# Designing a nanobody against a DOP1 N-terminal domain-containing protein

The target, a DOP1 N-terminal domain-containing protein from Sarcopterygii: MNTEEVELLSDSKYRNYVAAVDKALKNFEYSSEWADLISALGKLNKVLQNNAKYQVVPKKLTIGKRLAQCLHPALPGGVHRKALETYEIIFKIIGPKRLAKDLFLYSSGLFPLLANAAMSVKPALLSLYESYYVPLGKTLKPGLQGLLTGILPGLEEGSEYYDRTNALLEKVAAAVEQSAFYSALWGSILTSPAVRLPGITYVLLHLNRKLSMEDQLYIIGSDIELMVRLSS

The starting nanobody (numbered sequentially, not by an antibody scheme): DVQLVESGGGLVQAGGSLGLSCAASGTISDFNIVGWYRQAPGKQREMVATSIVGLMTKYADSAKGRFTISRDNAKNTVYLQMNSLKPEDTAVYYCNYRIEYYGRPSIDYWGQGTQVTVSS

This is the structural model for those sequences.
Amino acid sequence: MNTEEVELLSDSKYRNYVAAVDKALKNFEYSSEWADLISALGKLNKVLQNNAKYQVVPKKLTIGKRLAQCLHPALPGGVHRKALETYEIIFKIIGPKRLAKDLFLYSSGLFPLLANAAMSVKPALLSLYESYYVPLGKTLKPGLQGLLTGILPGLEEGSEYYDRTNALLEKVAAAVEQSAFYSALWGSILTSPAVRLPGITYVLLHLNRKLSMEDQLYIIGSDIELMVRLSS
Amino acid sequence: DVQLVESGGGLVQAGGSLGLSCAASGTISDFNIVGWYRQAPGKQREMVATSIVGLMTKYADSAKGRFTISRDNAKNTVYLQMNSLKPEDTAVYYCNYRIEYYGRPSIDYWGQGTQVTVSS
Repeated sequence: MNTEEVELLSDSKYRNYVAAVDKALKNFEYSSEWADLISALGKLNKVLQNNAKYQVVPKKLTIGKRLAQCLHPALPGGVHRKALETYEIIFKIIGPKRLAKDLFLYSSGLFPLLANAAMSVKPALLSLYESYYVPLGKTLKPGLQGLLTGILPGLEEGSEYYDRTNALLEKVAAAVEQSAFYSALWGSILTSPAVRLPGITYVLLHLNRKLSMEDQLYIIGSDIELMVRLSS
Repeated sequence: DVQLVESGGGLVQAGGSLGLSCAASGTISDFNIVGWYRQAPGKQREMVATSIVGLMTKYADSAKGRFTISRDNAKNTVYLQMNSLKPEDTAVYYCNYRIEYYGRPSIDYWGQGTQVTVSS
């Protein structure tokens, strides 16, 4: 609980907001059908939207956990889509500064999703990244490798979202600077076998684009050390 | 690898109760699926109860209202409380731990089973 939340707790209407969030979160504990989870998310969404003026989300650790659970691959795409609505509501409420501060909390459920998402879920997830993550700019750097690992599955051959995914990666690179982007990209390639091929594909697609000699040498230079490790 | 060991099976009279435990050698997380299955002689293994990512519990129709699955992640243990037992519940009961992977086949871990016998 930060200093702003401590001051808000002196407001009885804010305490009512906290209590309403607690009540909405209890609906997740007794779900026995997929529709129950969708209803629970809907009730939480309403509470958050009705109290958007506070620009904070109470019980954020519990909310983050419930959202990540709702994005699990064993759950259907309808639950995923509804959970993504809740993420968007939260991101609108808290703004980019607080999102950057809590990046790991909200990203832990989102980053694994694209690889196994249903067709109807993929555009919603890409839209979240385009609308709320790209504008974070350089504040993405602490979570940049995780974000790239989460986006790269969209570059698999034959993917309907190949072009959109490539465009998103280009926007992320511009938002965080090329050097930070490629450092994180090579980190994903080195440490995450599942995205190694898509990651190398991105490098090859952009190697001879209209980059300066310095930028191309930087990409090649950092890649040589990593390629030696990969060829071992 | 996760190893699972069931315990708590035995002989019980119809209408009685029995609590099964499943101890795991690895960490059980809210982000995985745990369940109890059973296999009676001459029949296929069937789901009895599953706890899906800590958010949902599913029961076979034959178990609804009588059986309760629960988990204690701190003890790496899954439980099945069985009440109002019937002779038809006689079976070997298996604990299951399933890991879902993005873009890969799921991995299932199974215990060796514990015998439950319900006498009339």

All structures and binding outcomes here are computed, and none has been measured.

## Trial 1

Q: Does F31N, in the binder's CDR1, compromise predicted binding relative to the starting design?

A: Yes, it compromises predicted binding. F31 packs against the target's helical A68 and Q69 and makes a backbone hydrogen bond to H72. With asparagine, the binder has no reliable modelled position. A small polar side chain probably cannot replace the ring's broad contact surface. The starting design remains the current lead.

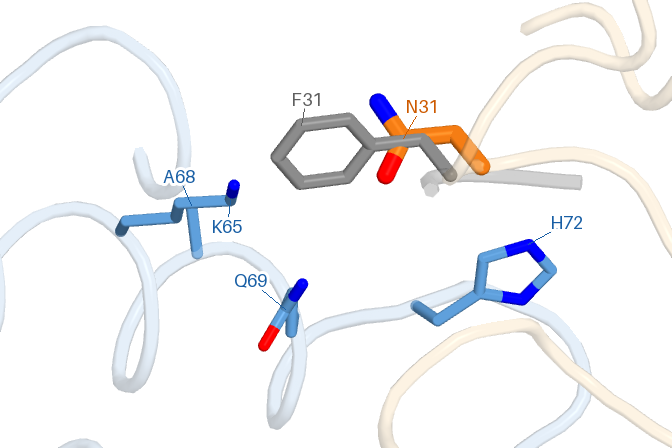
F31N near target K65, A68, Q69 and H72, with the old side chain gray, the new one orange and the target's residues blue. These views use one predicted model apiece and draw its polar contacts as dashes; the text counts only contacts that most of the models share.

## Trial 2

Q: Would the Y102S variant, changed in CDR3, be expected to bind less well than the current lead?

A: Yes, weaker binding is predicted. Y102 hydrogen-bonds to the target's L71 backbone and lies against P73, P112, L113 and N116. The serine variant cannot be placed with confidence, perhaps because this design depends on the tyrosine's reach. Y102 stays.

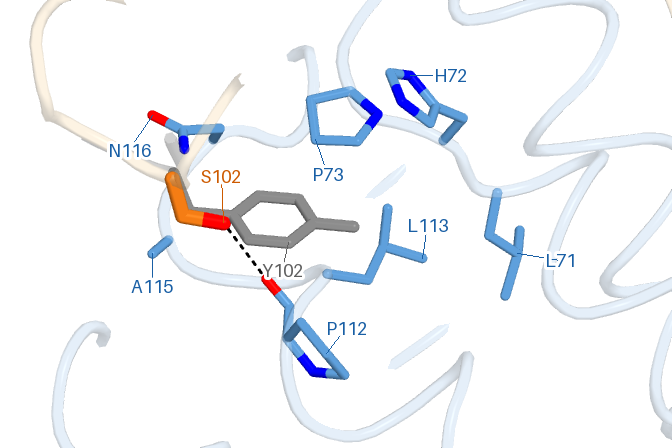
Y102S with target L71, P73, P112, L113 and N116.

## Trial 3

Q: Could T57Y, in CDR2, cost the binder some of its predicted grip?

A: No, the modelled grip tightens. T57 only grazes the target's loop residues S31 and S32, whereas Y57 forms a backbone-to-backbone hydrogen bond with S31. That bond does not use the ring, so tyrosine may help by settling CDR2 against the target loop. T57Y joins the current lead.

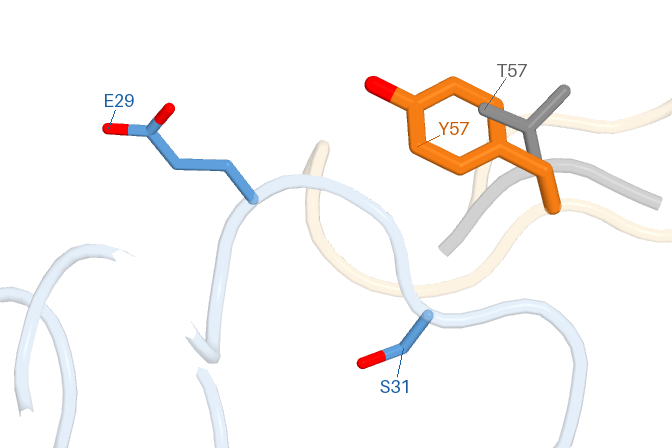
T57Y beside target E29 and S31.

## Trial 4

Q: Does M56F/Y57T, in CDR2, compromise predicted binding?

A: Yes, severely. In the current lead, M56 nestles among the target's S32, E33, W34, L37 and L75, while Y57 bonds to S31. The variant has no dependable pose. Since Y57T restores the original residue, this is simply the starting design plus M56F, which suggests that a rigid ring fits poorly where flexible methionine sits. Both changes are dropped.

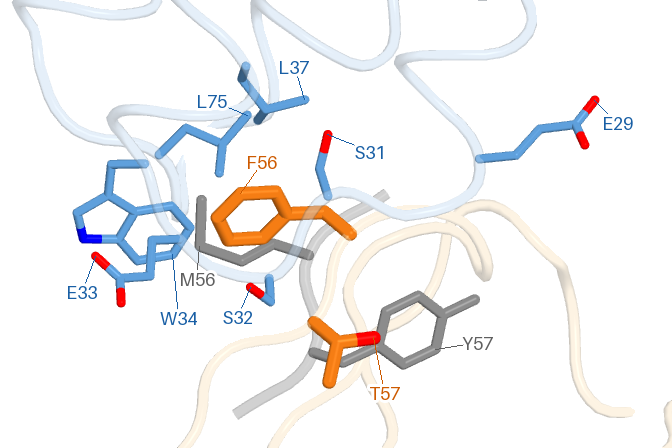
M56F/Y57T with target S31, S32, E33, W34, L37 and L75.

## Trial 5

Q: Would Y102S, now made alongside Y57, be expected to bind less well than the current lead?

A: No, comparable binding is predicted. Serine gives up the bond to the target's L71 and the packing around P73, P112 and L113, but hydrogen-bonds to N116. The same change hurt in trial 2, so a better-seated CDR2 may make the tyrosine less necessary. With no clear gain, the current lead keeps Y102.

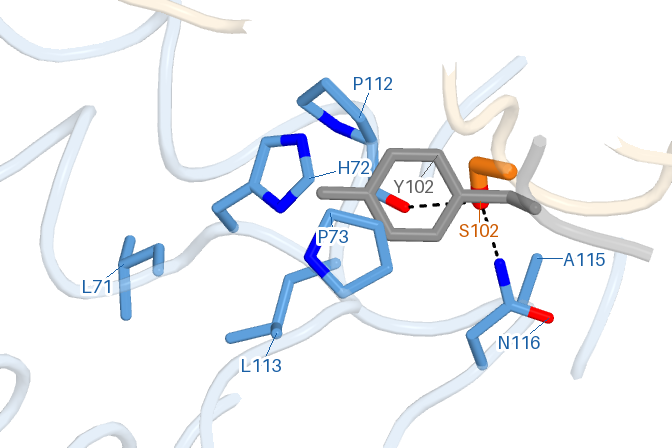
Y102S near target L71, P73, P112, L113 and N116.

## Trial 6

Q: Could F31Y/I33V, in CDR1, loosen the binder's modelled grip?

A: Yes, the predicted grip loosens greatly. In the current lead, F31 meets the target's A68, Q69 and H72, and I33 rests on H72. The variant finds no convincing placement. The added hydroxyl may be awkward to accommodate, or valine may support the loop differently, but the effects cannot be separated. Neither change is kept.

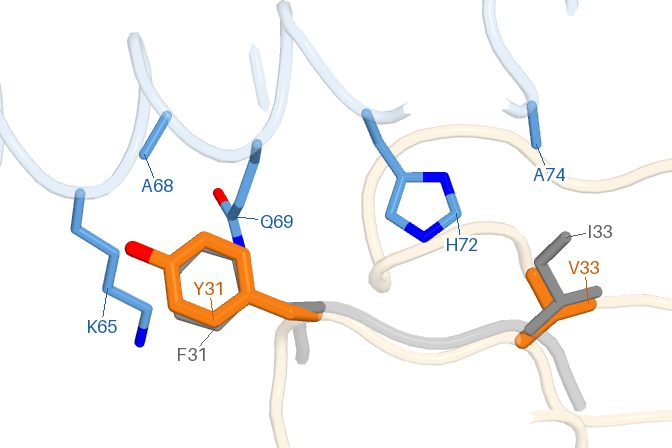
F31Y/I33V with target A68, Q69, H72 and A74.

## Trial 7

Q: Does V53T/L55I/K58L, all in CDR2, compromise predicted binding?

A: No, it is a predicted improvement. T53 keeps valine's backbone hydrogen bond to the target's Q69 and its packing on Q69 and H72. I55 retains leucine's contacts with F28, L37, R66 and Q69, adding C70 and a backbone-to-backbone bond with S31. Position 58 trades lysine's hydrogen bond to the S32 backbone for leucine packing on W34.

Elsewhere, binder F31 gains contact with target K65, and binder I52 with A74. Closer nonpolar packing plausibly helps, though no single change can take the credit. All three enter the current lead.

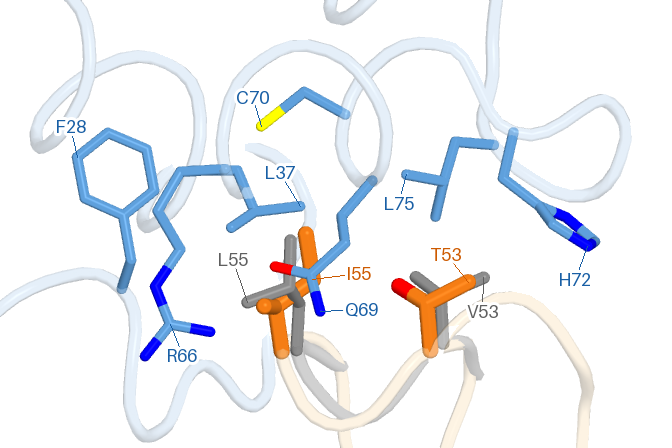
L55I and V53T with target F28, L37, R66, Q69, C70 and H72.

## Trial 8

Q: Would Y57F/L58S/Y101I, spanning CDR2 and CDR3, be expected to bind less well than the current lead?

A: Yes, much weaker binding is predicted. Y57 packs on the target's Y30 and bonds to S31, L58 leans on W34, and Y101 only brushes N116. The variant's pose is uncertain. Losing leucine's nonpolar contact with the tryptophan is one plausible cause, but either tyrosine replacement could contribute. The current lead stands.

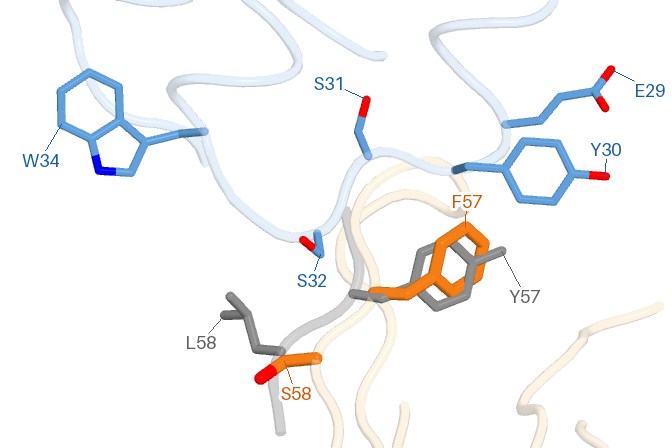
Y57F and L58S beside target Y30, S31, S32 and W34.

## Trial 9

Q: Could D30E/F31P, in CDR1, cost the binder some of its predicted grip?

A: Yes, a great deal of it. D30 forms a salt bridge with the target's K65, and F31 touches K65, A68, Q69 and H72. Neither replacement holds a consistent contact. Glutamate preserves the charge, but proline removes the aromatic ring and constrains the backbone, making it the likelier, though unproven, cause. Both changes are discarded.

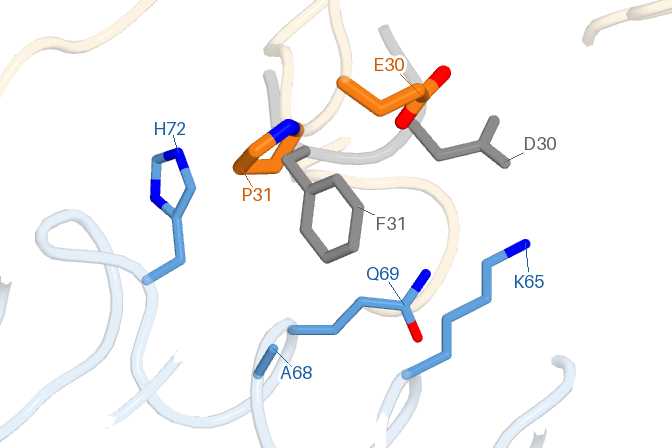
D30E/F31P with target K65, A68, Q69 and H72.

## Trial 10

Q: Does F31W/I33S, in CDR1, compromise predicted binding?

A: No, predicted binding improves. W31 keeps the packing on the target's A68 and Q69 and the backbone bond to H72, and now packs against H72 as well. S33 scarcely reaches that histidine, which I33 used to contact. Binder residues 30 and 31 stop packing on K65, and I55 loses target C70.

The larger ring may take over at H72 as the smaller neighbour makes room, although neither change is tested alone. The pair joins the current lead.

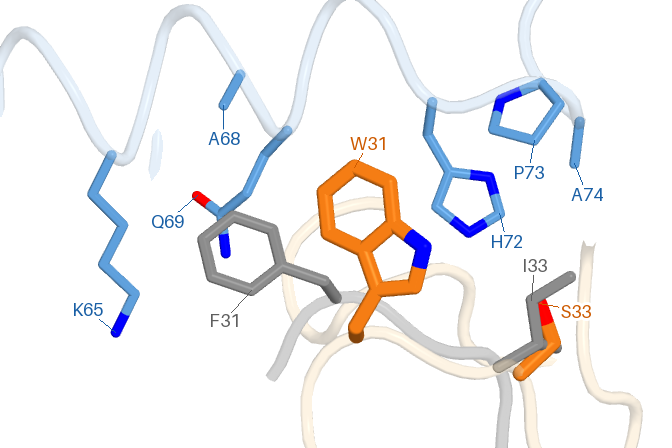
F31W/I33S with target K65, A68, Q69 and H72.

## Trial 11

Q: Would M56Y/E100I/Y101L, across CDR2 and CDR3, be expected to bind less well than the current lead?

A: Yes, far weaker binding is predicted. M56 fits against the target's S31 to W34, L37 and L75. E100 lies along H72, P73 and A74, while Y101 just grazes P73. No trustworthy pose emerges for the variant. As in trial 4, a ring at 56 may crowd its surroundings, though the CDR3 changes could also be responsible. None is retained.

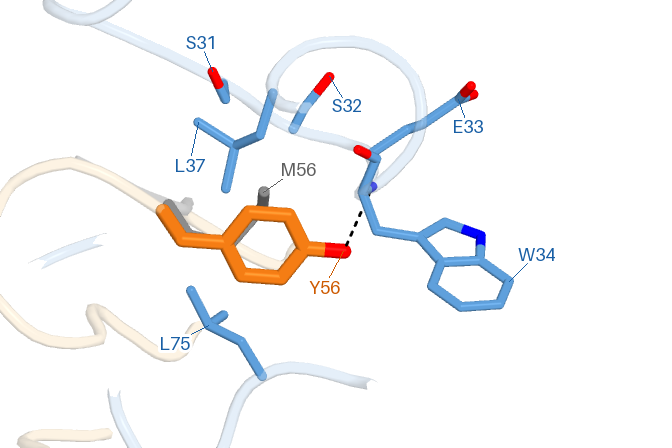
M56Y among target S31, S32, E33, W34, L37 and L75.

## Trial 12

Q: Could I52S, in CDR2, loosen the binder's modelled grip?

A: Yes, the predicted grip loosens sharply. I52 sits against the target's W34, H72, A74 and L75, bridging a helix and a loop. With serine, the binder cannot be reliably positioned. This lone change suggests that a small polar group leaves the largely nonpolar patch poorly filled. I52 stays.

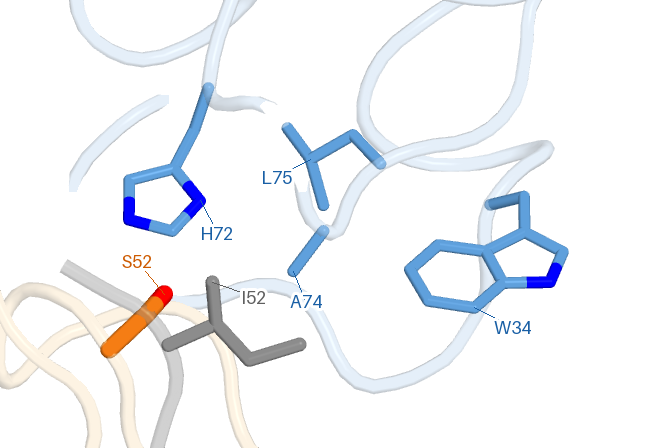
I52S, with the variant laid onto the earlier design's pose, near target W34, H72, A74 and L75.

## Trial 13

Q: Does I52M/G54Y, in CDR2, compromise predicted binding?

A: Yes, heavily. In the current lead, I52 contacts the target's W34, H72, A74 and L75, and G54 makes only glancing contact with E29. The variant has no well-defined pose. Methionine is nonpolar but lacks isoleucine's branched shape, while tyrosine adds bulk where glycine may let the loop turn. Either could be the problem, and neither is kept.

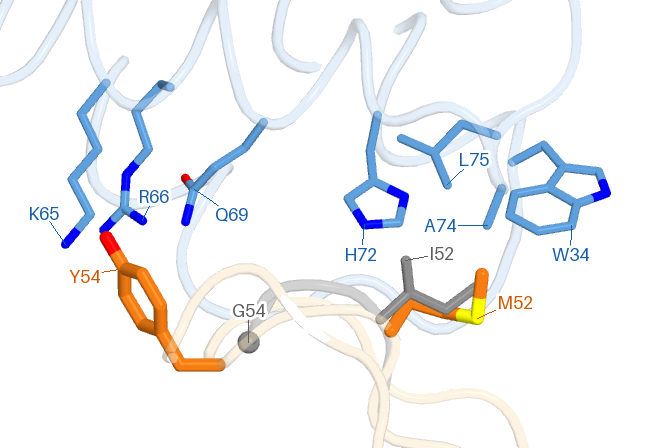
I52M/G54Y, with the variant laid onto the earlier design's pose, near target W34, Q69, H72, A74 and L75.

## Trial 14

Q: Would T53A/Y57E/G103L, in CDR2 and CDR3, be expected to bind less well than the current lead?

A: Yes, much weaker binding is predicted. A53 keeps the backbone bond to the target's Q69 and contact with H72, but no longer packs on Q69. E57 keeps the S31 bond but loses Y30. L103 packs on A115, A194 and V195, where glycine only skimmed A115 and N116, and binder Y102 gains a backbone bond to N116.

Meanwhile, binder W31 loses its packing on Q69, I55 its bond to S31, and M56 its contact with L75. The CDR3 gains apparently cannot offset these losses in CDR1 and CDR2. All three changes are dropped.

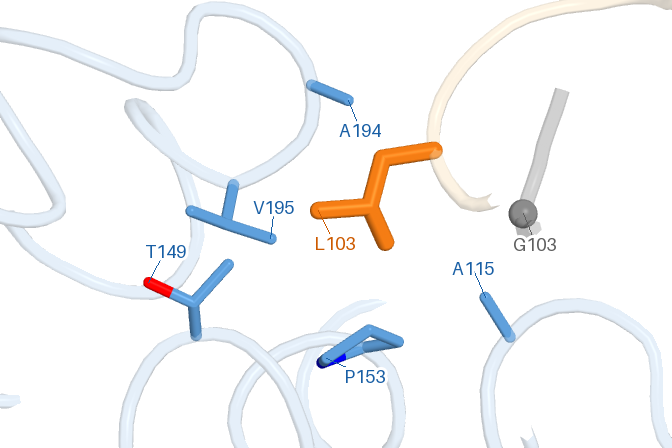
G103L, with the old binder laid onto the new pose, near target A115, A194 and V195.

## The best design

The overall best comes from trial 10 and carries F31W/I33S/V53T/L55I/T57Y/K58L. It is predicted to bind far better than the starting design, with a confidently modelled interface.

Its sequence: DVQLVESGGGLVQAGGSLGLSCAASGTISDWNSVGWYRQAPGKQREMVATSITGIMYLYADSAKGRFTISRDNAKNTVYLQMNSLKPEDTAVYYCNYRIEYYGRPSIDYWGQGTQVTVSS

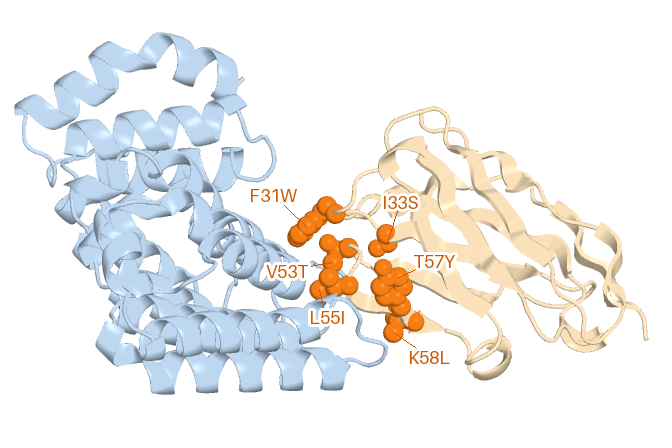
The whole final complex, with the target pale blue, the binder pale orange and the side chains that differ from the start as orange spheres.

## What this target wants from a binder

The predictions favor an interface centred on CDR2. Binder position 52 suits a branched nonpolar residue against the target's W34 and L75, and 56 suits flexible methionine beside W34 and L37. Tyrosine at 57 lies on target Y30, with its backbone bonded to S31. T53, I55 and L58 are favored as a group, meeting the target's Q69, L37 and W34 respectively.

In CDR1, the predictions favor tryptophan at 31 paired with serine at 33, placing a broad ring against the target's A68, Q69 and H72. In CDR3, E100 and Y102 cover the target's loop around P73, although serine can stand in at 102 in one design carrying Y57.

The predictions argue against serine at 52, asparagine at 31 and aromatic rings at 56. Proline or tyrosine at 31, tyrosine at 54 and serine at 58 are also suspect, but appear only alongside other changes. New contacts at the edge are best not bought at the expense of packing on the target's Y30, Q69 and L75.